# Minibinder design against a Wenzhouxiangellaceae DUF465 domain-containing protein

Target sequence: MSQSVIEKFRKFLSREERERILKREKLHKILKKMRKKQKELEEELAECHDVETASKLRKKIRILQEQRRKGTEMLAELRRLARQAEGGSHQSR

Starting binder: SDEEDLKEVIGLLKGIQEFLKGVVDDQGEDDDEDDRRMRRIGDRLLAQLQEYSDDLVEAMKNGASDEELDEKADKIIEIAQKIADIFA

Predicted structure:
Amino acid sequence: MSQSVIEKFRKFLSREERERILKREKLHKILKKMRKKQKELEEELAECHDVETASKLRKKIRILQEQRRKGTEMLAELRRLARQAEGGSHQSR
Amino acid sequence: SDEEDLKEVIGLLKGIQEFLKGVVDDQGEDDDEDDRRMRRIGDRLLAQLQEYSDDLVEAMKNGASDEELDEKADKIIEIAQKIADIFA
Repeated sequence: MSQSVIEKFRKFLSREERERILKREKLHKILKKMRKKQKELEEELAECHDVETASKLRKKIRILQEQRRKGTEMLAELRRLARQAEGGSHQSR
Repeated sequence: SDEEDLKEVIGLLKGIQEFLKGVVDDQGEDDDEDDRRMRRIGDRLLAQLQEYSDDLVEAMKNGASDEELDEKADKIIEIAQKIADIFA
């Protein structure tokens, strides 16, 4: 019966599932922007001749690296939760 | 009815395709090689999604068994989830 097919597609397009995907997309885009910003700062650092400016740039890069690490861990967790929500609700032992 | 079910499936498939195309298109518009490669991968996967969608619709029109329709729907969900995993 086509009802099983319809249910599968409705579940994928459900408001909850779409919101989970869009939340991950937003986080993924933020991480991409951070990576680009880090590249820009690294290029600026490579051309920098001033000791104090270089020190400030290195600090900014370190902060971005830590923020990117935390964001990557969060994205991985969101993906794990999405997989758990898809398959785990009918898990019975 | 079978005609109402077919219309519903076509609408849902179009919804899935449009939603995921939005996700793929939202990837950066940078001109570096990695972004161009990711966009090409996304376009290829969206084309596969369209092909699998057309295959399911044709199978429904031809009166395929419930088991065959479920298998084709599973392939569609699988590639839709793959797109979401890669681009979101």

All structures and outcomes below are model predictions, and none has been checked by experiment.

## Helix 1 and the loop that follows it

In step 1, the binder with Q27N+L69E should bind the target about as avidly as the parent, here the starting design. Q27, on binder helix 1, only grazes target H28 and K32, while N27 makes a backbone hydrogen bond to K32. On helix 3, leucine and glutamate at position 69 both stay at the fringe of target S2 and V5. Neither substitution is kept.

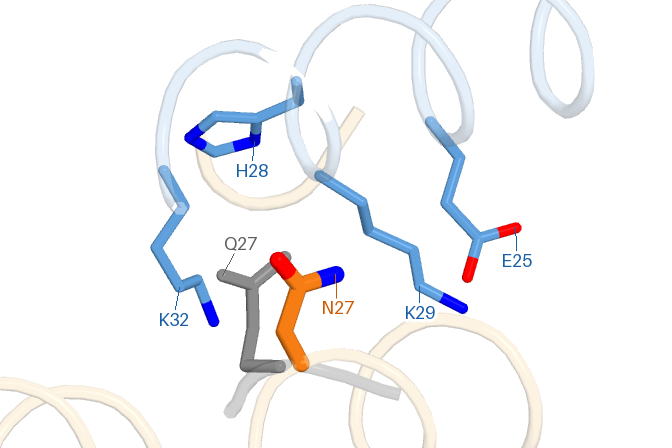
Q27N near target H28, K29 and K32, with the old side chain gray, the new one orange and target residues blue. Only one of the repeated predictions is pictured each time, with dashes for its possible hydrogen bonds; a bond that most other predictions lack is treated as absent in the text.

Step 2 makes G22E+L56I, and predicted affinity is essentially unchanged. G22 on helix 1 brushes target E25, whereas E22 finds no lasting partner. On helix 2, isoleucine rests against target F9 just as leucine does, so either aliphatic shape seems to serve. The parent stays.

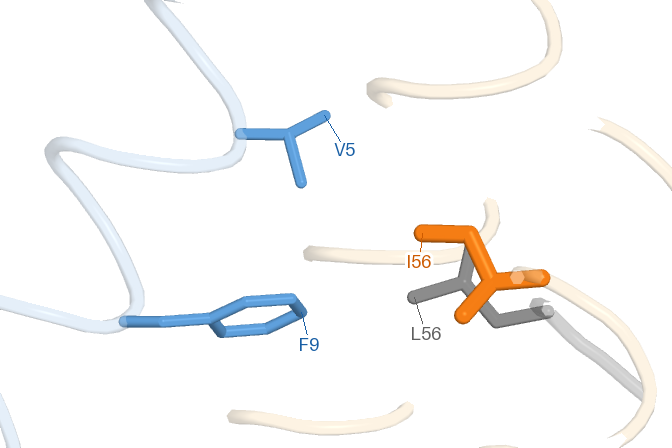
L56I beside target V5 and F9.

For step 3, E8R+D66E, the binding outlook is likely neutral. R8 on helix 1 still touches target I6, but trades a salt bridge with target R10 for a like-charge neighbor. E66 on helix 3 gives up the aspartate's hydrogen bond to the target M1 backbone. Neither interaction appears essential, and the pair is dropped.

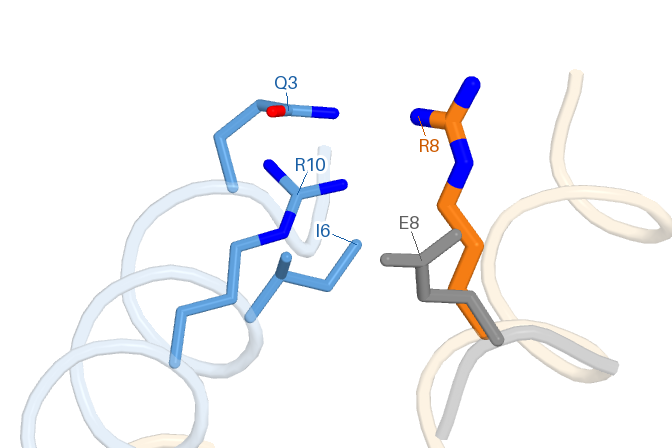
E8R with target Q3, I6 and R10.

In step 4, V23I+Q27M is predicted to favor binding. I23 keeps the valine's contact with target E25. M27 lies against target H28 and K29, where glutamine had little contact, and makes a backbone hydrogen bond to K32. Nonpolar side chains can cover the carbon-rich parts of such polar residues, which may explain the gain, though the two contributions cannot be separated. Both carry forward in the new parent.

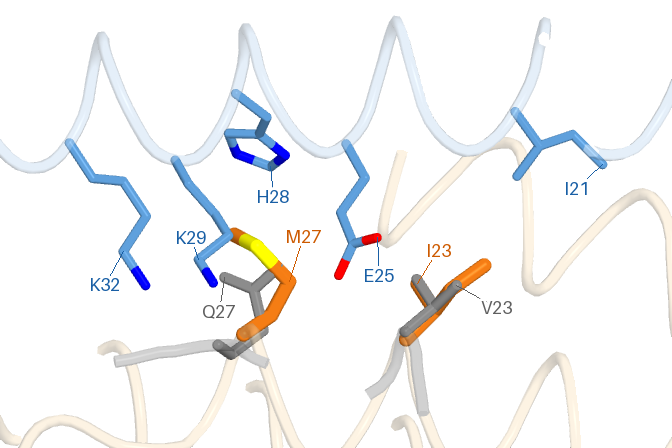
V23I+Q27M among target E25, H28, K29 and K32.

With D30E in step 5, the binder should hold the target about as well as the parent does. Either acid at this loop position forms a salt bridge with target K36, and the extra reach adds nothing evident. D30 stays.

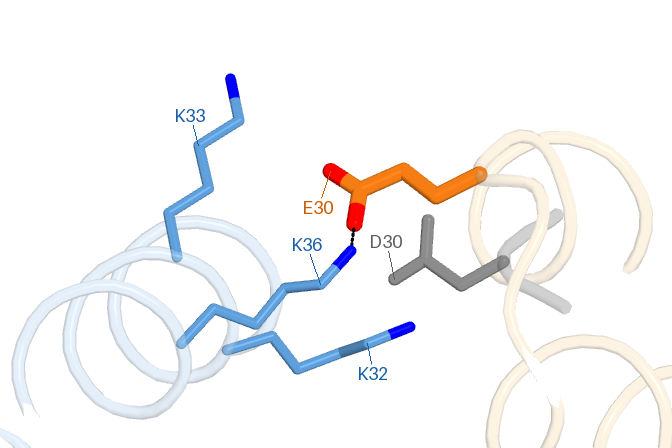
D30E near target K32, K33 and K36.

## Helix 3 and the target's hydrophobic patch

Step 6 introduces Q81N+A84W, and predicted affinity falls sharply. In the parent, these helix 3 positions meet target F12 and E86 (Q81) and target I21 (A84). The variant cannot be placed reliably on the target, so its contacts are unknown. Tryptophan may be too large for the space that alanine occupies, but Q81N could also contribute. Both are discarded.

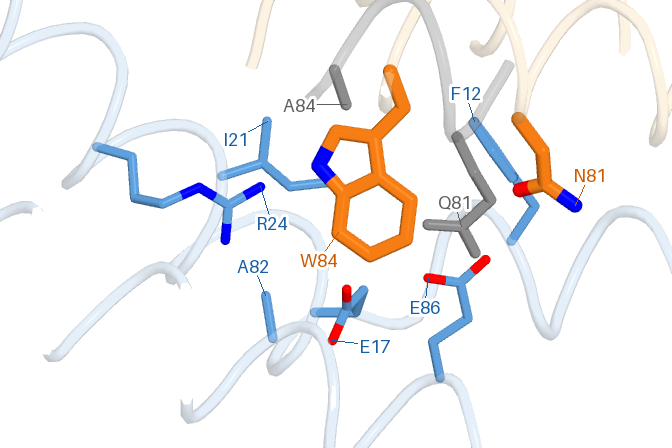
Q81N+A84W with target F12, I21, R24 and E86.

D70E, in step 7, is likely to make little difference to binding. Like the aspartate, E70 on helix 3 hydrogen bonds to target S4 and pairs with target K8. The site seems to accept either length of acid, and the parent is retained.

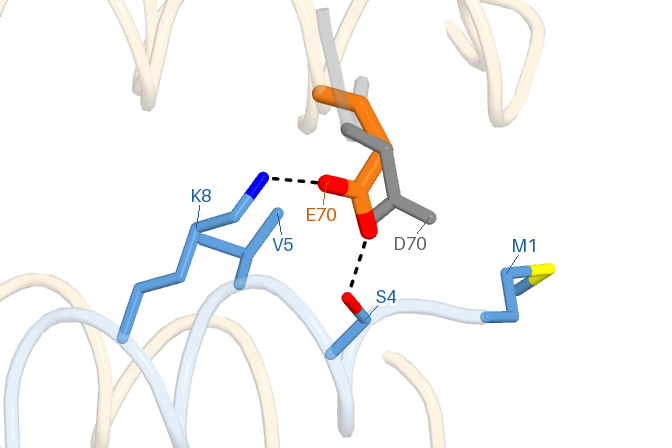
D70E beside target S4 and K8.

In step 8, I16W+L20Y is predicted to be unfavorable for binding. W16 on helix 1 touches the same target residues as isoleucine: F9, F12 and L13. Y20 contacts target L13 in place of F12. Nearby, binder V9 and L12 both lose target F9, and L12 also loses I6. The larger rings probably disturb a closely fitted hydrophobic surface, and the pair is not kept.

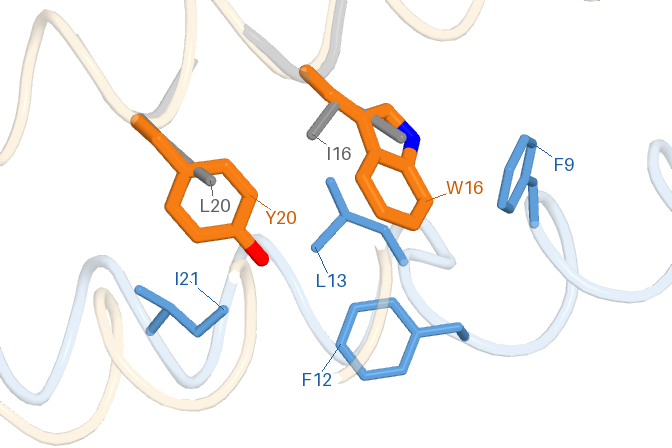
I16W+L20Y against target F9, F12, L13 and I21.

The step 9 binder, with D30Y+A84W, should bind far less avidly than the parent. Tyrosine removes the loop charge that paired with target K36, and tryptophan again replaces the alanine next to target I21. No dependable bound arrangement emerges. A84W is common to this result and step 6, making it the likelier cause, although it is never tested alone. The parent stands.

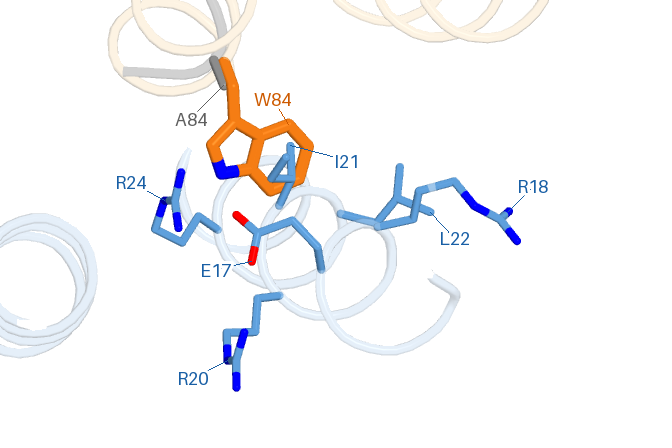
A84W laid onto the parent's pose, near target R18, I21, L22 and R24.

Step 10 makes A84V, and predicted affinity improves. Valine keeps the contact with target I21 and also reaches F12, while binder E29 in the loop gains a salt bridge with target K29. Position 84 appears to have room for a small branched side chain, though probably not a double ring. A84V joins the parent.

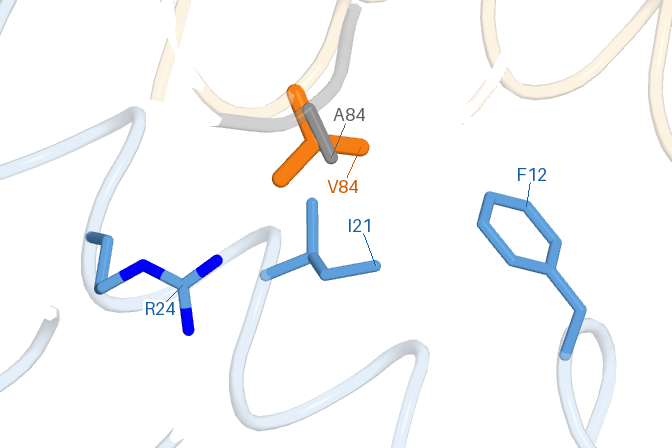
A84V with target F12, I21 and R24.

## The loop and the middle of helix 1

The outlook for E29A+D55S in step 11 is likely neutral for binding. A29 loses the salt bridge with target K29, and position 55 on helix 2 has no persistent target contact as either residue. This suggests that the previous gain owes more to the valine's packing than to the loop's ion pair. Neither substitution is adopted.

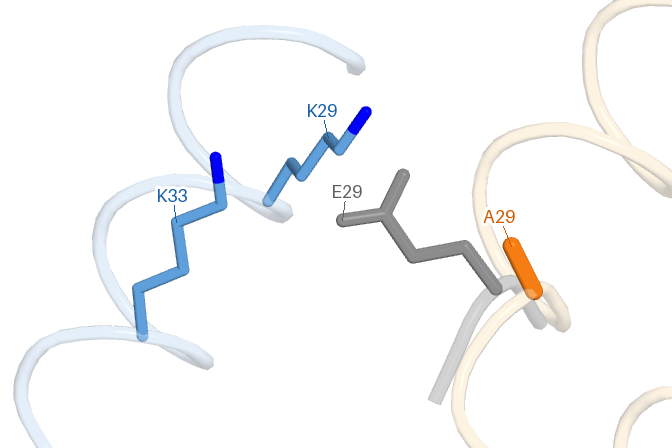
E29A near target K29 and K33.

L20W, in step 12, is predicted to be strongly unfavorable. Tryptophan retains the leucine's contact with target F12 and adds I21. Further along helix 1, however, I23 loses target E25, and M27 loses target H28 and K29. The bulky ring may shift the helix away from these partners, consistent with the decline when tyrosine occupies this position in step 8. L20 stays.

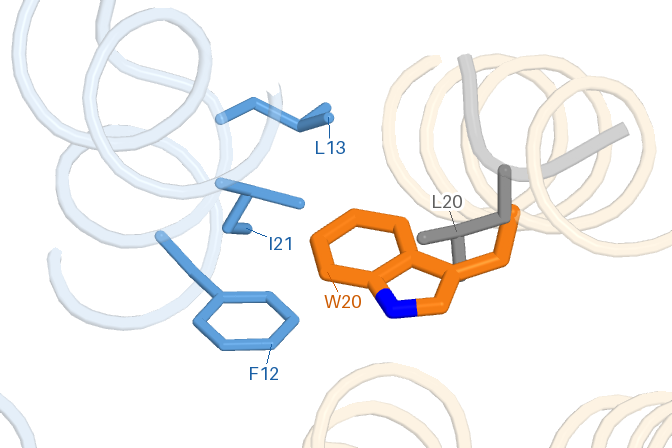
L20W against target F12, L13 and I21.

In step 13, the binder with I23A should bind much less avidly than the parent. Alanine hardly reaches target E25, M27 again parts from target H28 and K29, and binder D5 loses its hydrogen bond to target Q3. New contacts elsewhere, including a salt bridge from binder D85 to target R24, do not compensate. Position 23 seems to need the bulk of a branched side chain to seat the helix, so I23 remains.

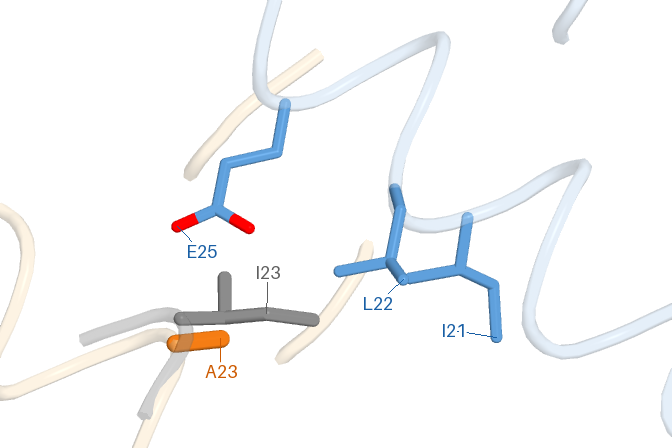
I23A beside target I21, L22 and E25.

## The interface edges and helix 1

After D30N+M60F in step 14, predicted affinity is about the same. N30 gives up the salt bridge with target K36 and only skims K32 and K36. F60 on helix 2 just reaches target S2, where methionine has no stable contact. The parent is kept. I23 also loses its contact with target E25 here, so that loss alone may not explain the two preceding declines.

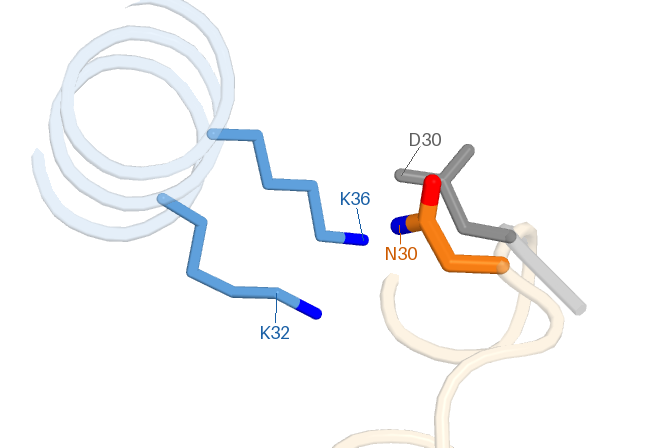
D30N near target K32 and K36.

Step 15 combines D5L+D30N, with a likely neutral outlook for binding. At the start of helix 1, D5 hydrogen bonds to target Q3 and touches I6, whereas leucine only brushes M1, Q3 and I6. N30 again lacks the bridge to target K36. Both edge positions appear tolerant, and neither substitution carries forward.

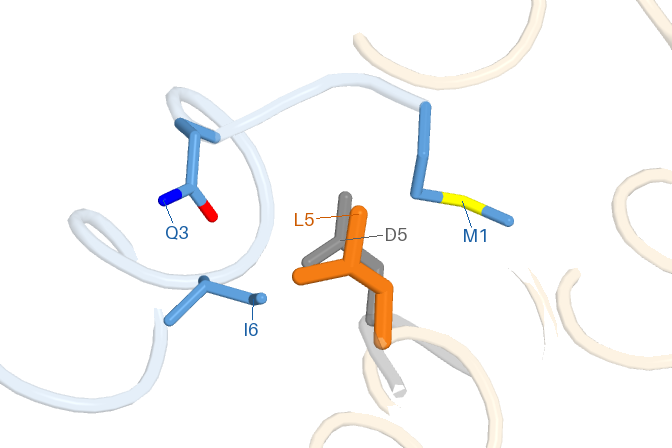
D5L with target M1, Q3 and I6.

Q81R, in step 16, is predicted to be neutral for binding. In the current parent, glutamine makes only glancing contact with target F12 and E86. Arginine presses against both and forms salt bridges with target E17 and E86. The richer contacts do not account for the flat result, though the cost of desolvating charges might offset them. Q81 stays.

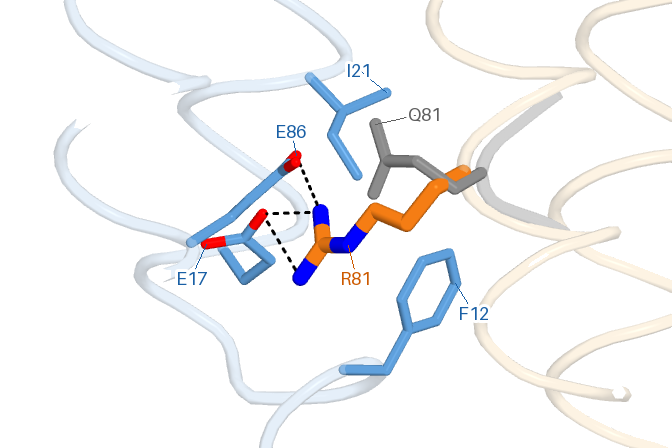
Q81R among target F12, E17, I21 and E86.

With D5N+D34E in step 17, the binder should bind more avidly than the parent. N5 preserves the hydrogen bond to target Q3 and the contact with I6, and also touches S2. On helix 2, D34 has no regular partner, but the longer E34 lies along target K32 and forms a salt bridge with target R35. Either substitution or both could supply the gain, and they enter the parent together.

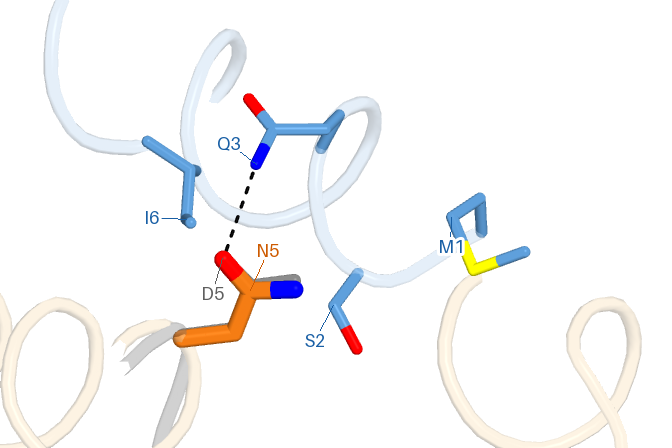
D5N with target M1, S2, Q3 and I6.

Step 18 makes F19W+D70E, and predicted affinity is greatly reduced. F19 on helix 1 sits against target R18, I21 and L22. Tryptophan keeps the first two, but loses L22 and picks up F12 and L13. Binder D26 and E29 no longer pack against target K29, and M27 loses E25. E70 keeps its hydrogen bond to target S4 but not the bridge to K8. Since D70E alone is neutral on an earlier parent, the larger ring is the more plausible cause. Both are dropped.

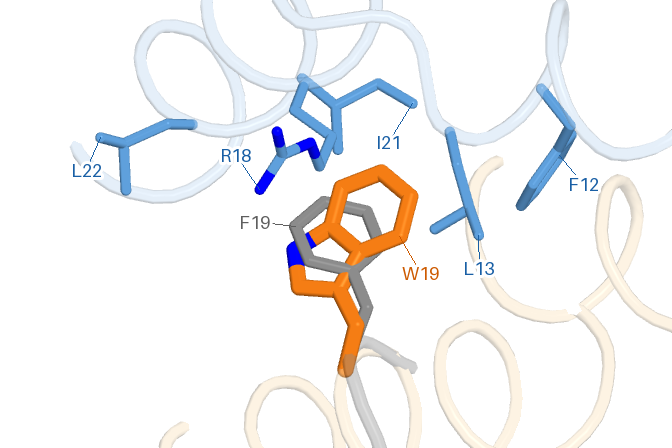
F19W among target F12, L13, R18, I21 and L22.

## The resulting complex

The best design is the step 17 binder, which carries D5N+V23I+Q27M+D34E+A84V. It is predicted to bind far better than the starting design, and its interface is modelled with confidence.

Final binder: SDEENLKEVIGLLKGIQEFLKGIVDDMGEDDDEEDRRMRRIGDRLLAQLQEYSDDLVEAMKNGASDEELDEKADKIIEIAQKIVDIFA

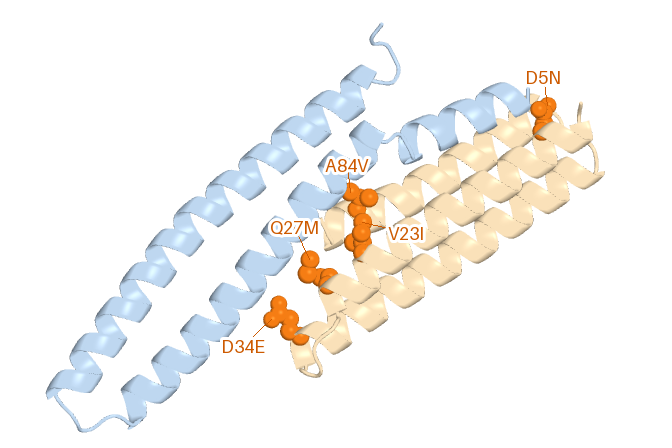
The whole final complex, with the target pale blue, the binder pale orange and side chains that differ from the start shown as orange spheres.

## What the target wants from a binder

The predictions favor a closely fitted nonpolar surface over target I6, F9, F12, L13, I21 and L22. Binder V9, L12, L13, I16, F19 and L20 supply it from helix 1, supported by L56 on helix 2 and A73, I76, I77, A80 and V84 on helix 3. Medium aliphatic side chains suit positions 16 and 20, phenylalanine suits 19, and valine does better than alanine at 84. Toward the end of helix 1, the favored pair is isoleucine at 23 and methionine at 27, covering target E25, H28, K29 and K32.

Around this core, acidic binder residues complement the target's positive charges. E8 meets target R10, D70 and D74 meet K8, and the acids from position 29 to 35 face K29, K32, K33, R35 and K36. Several of these pairs can be lost individually with little predicted cost. The favored edge combination is asparagine at 5, hydrogen bonding to target Q3, with glutamate at 34, reaching target R35.

The predictions argue against shrinking position 23 to alanine and against oversized rings in the core. Every variant with tryptophan at 16, 19, 20 or 84 fares worse, although only L20W is tested alone. Additional contacts appear useful only when the rest of the interface stays seated.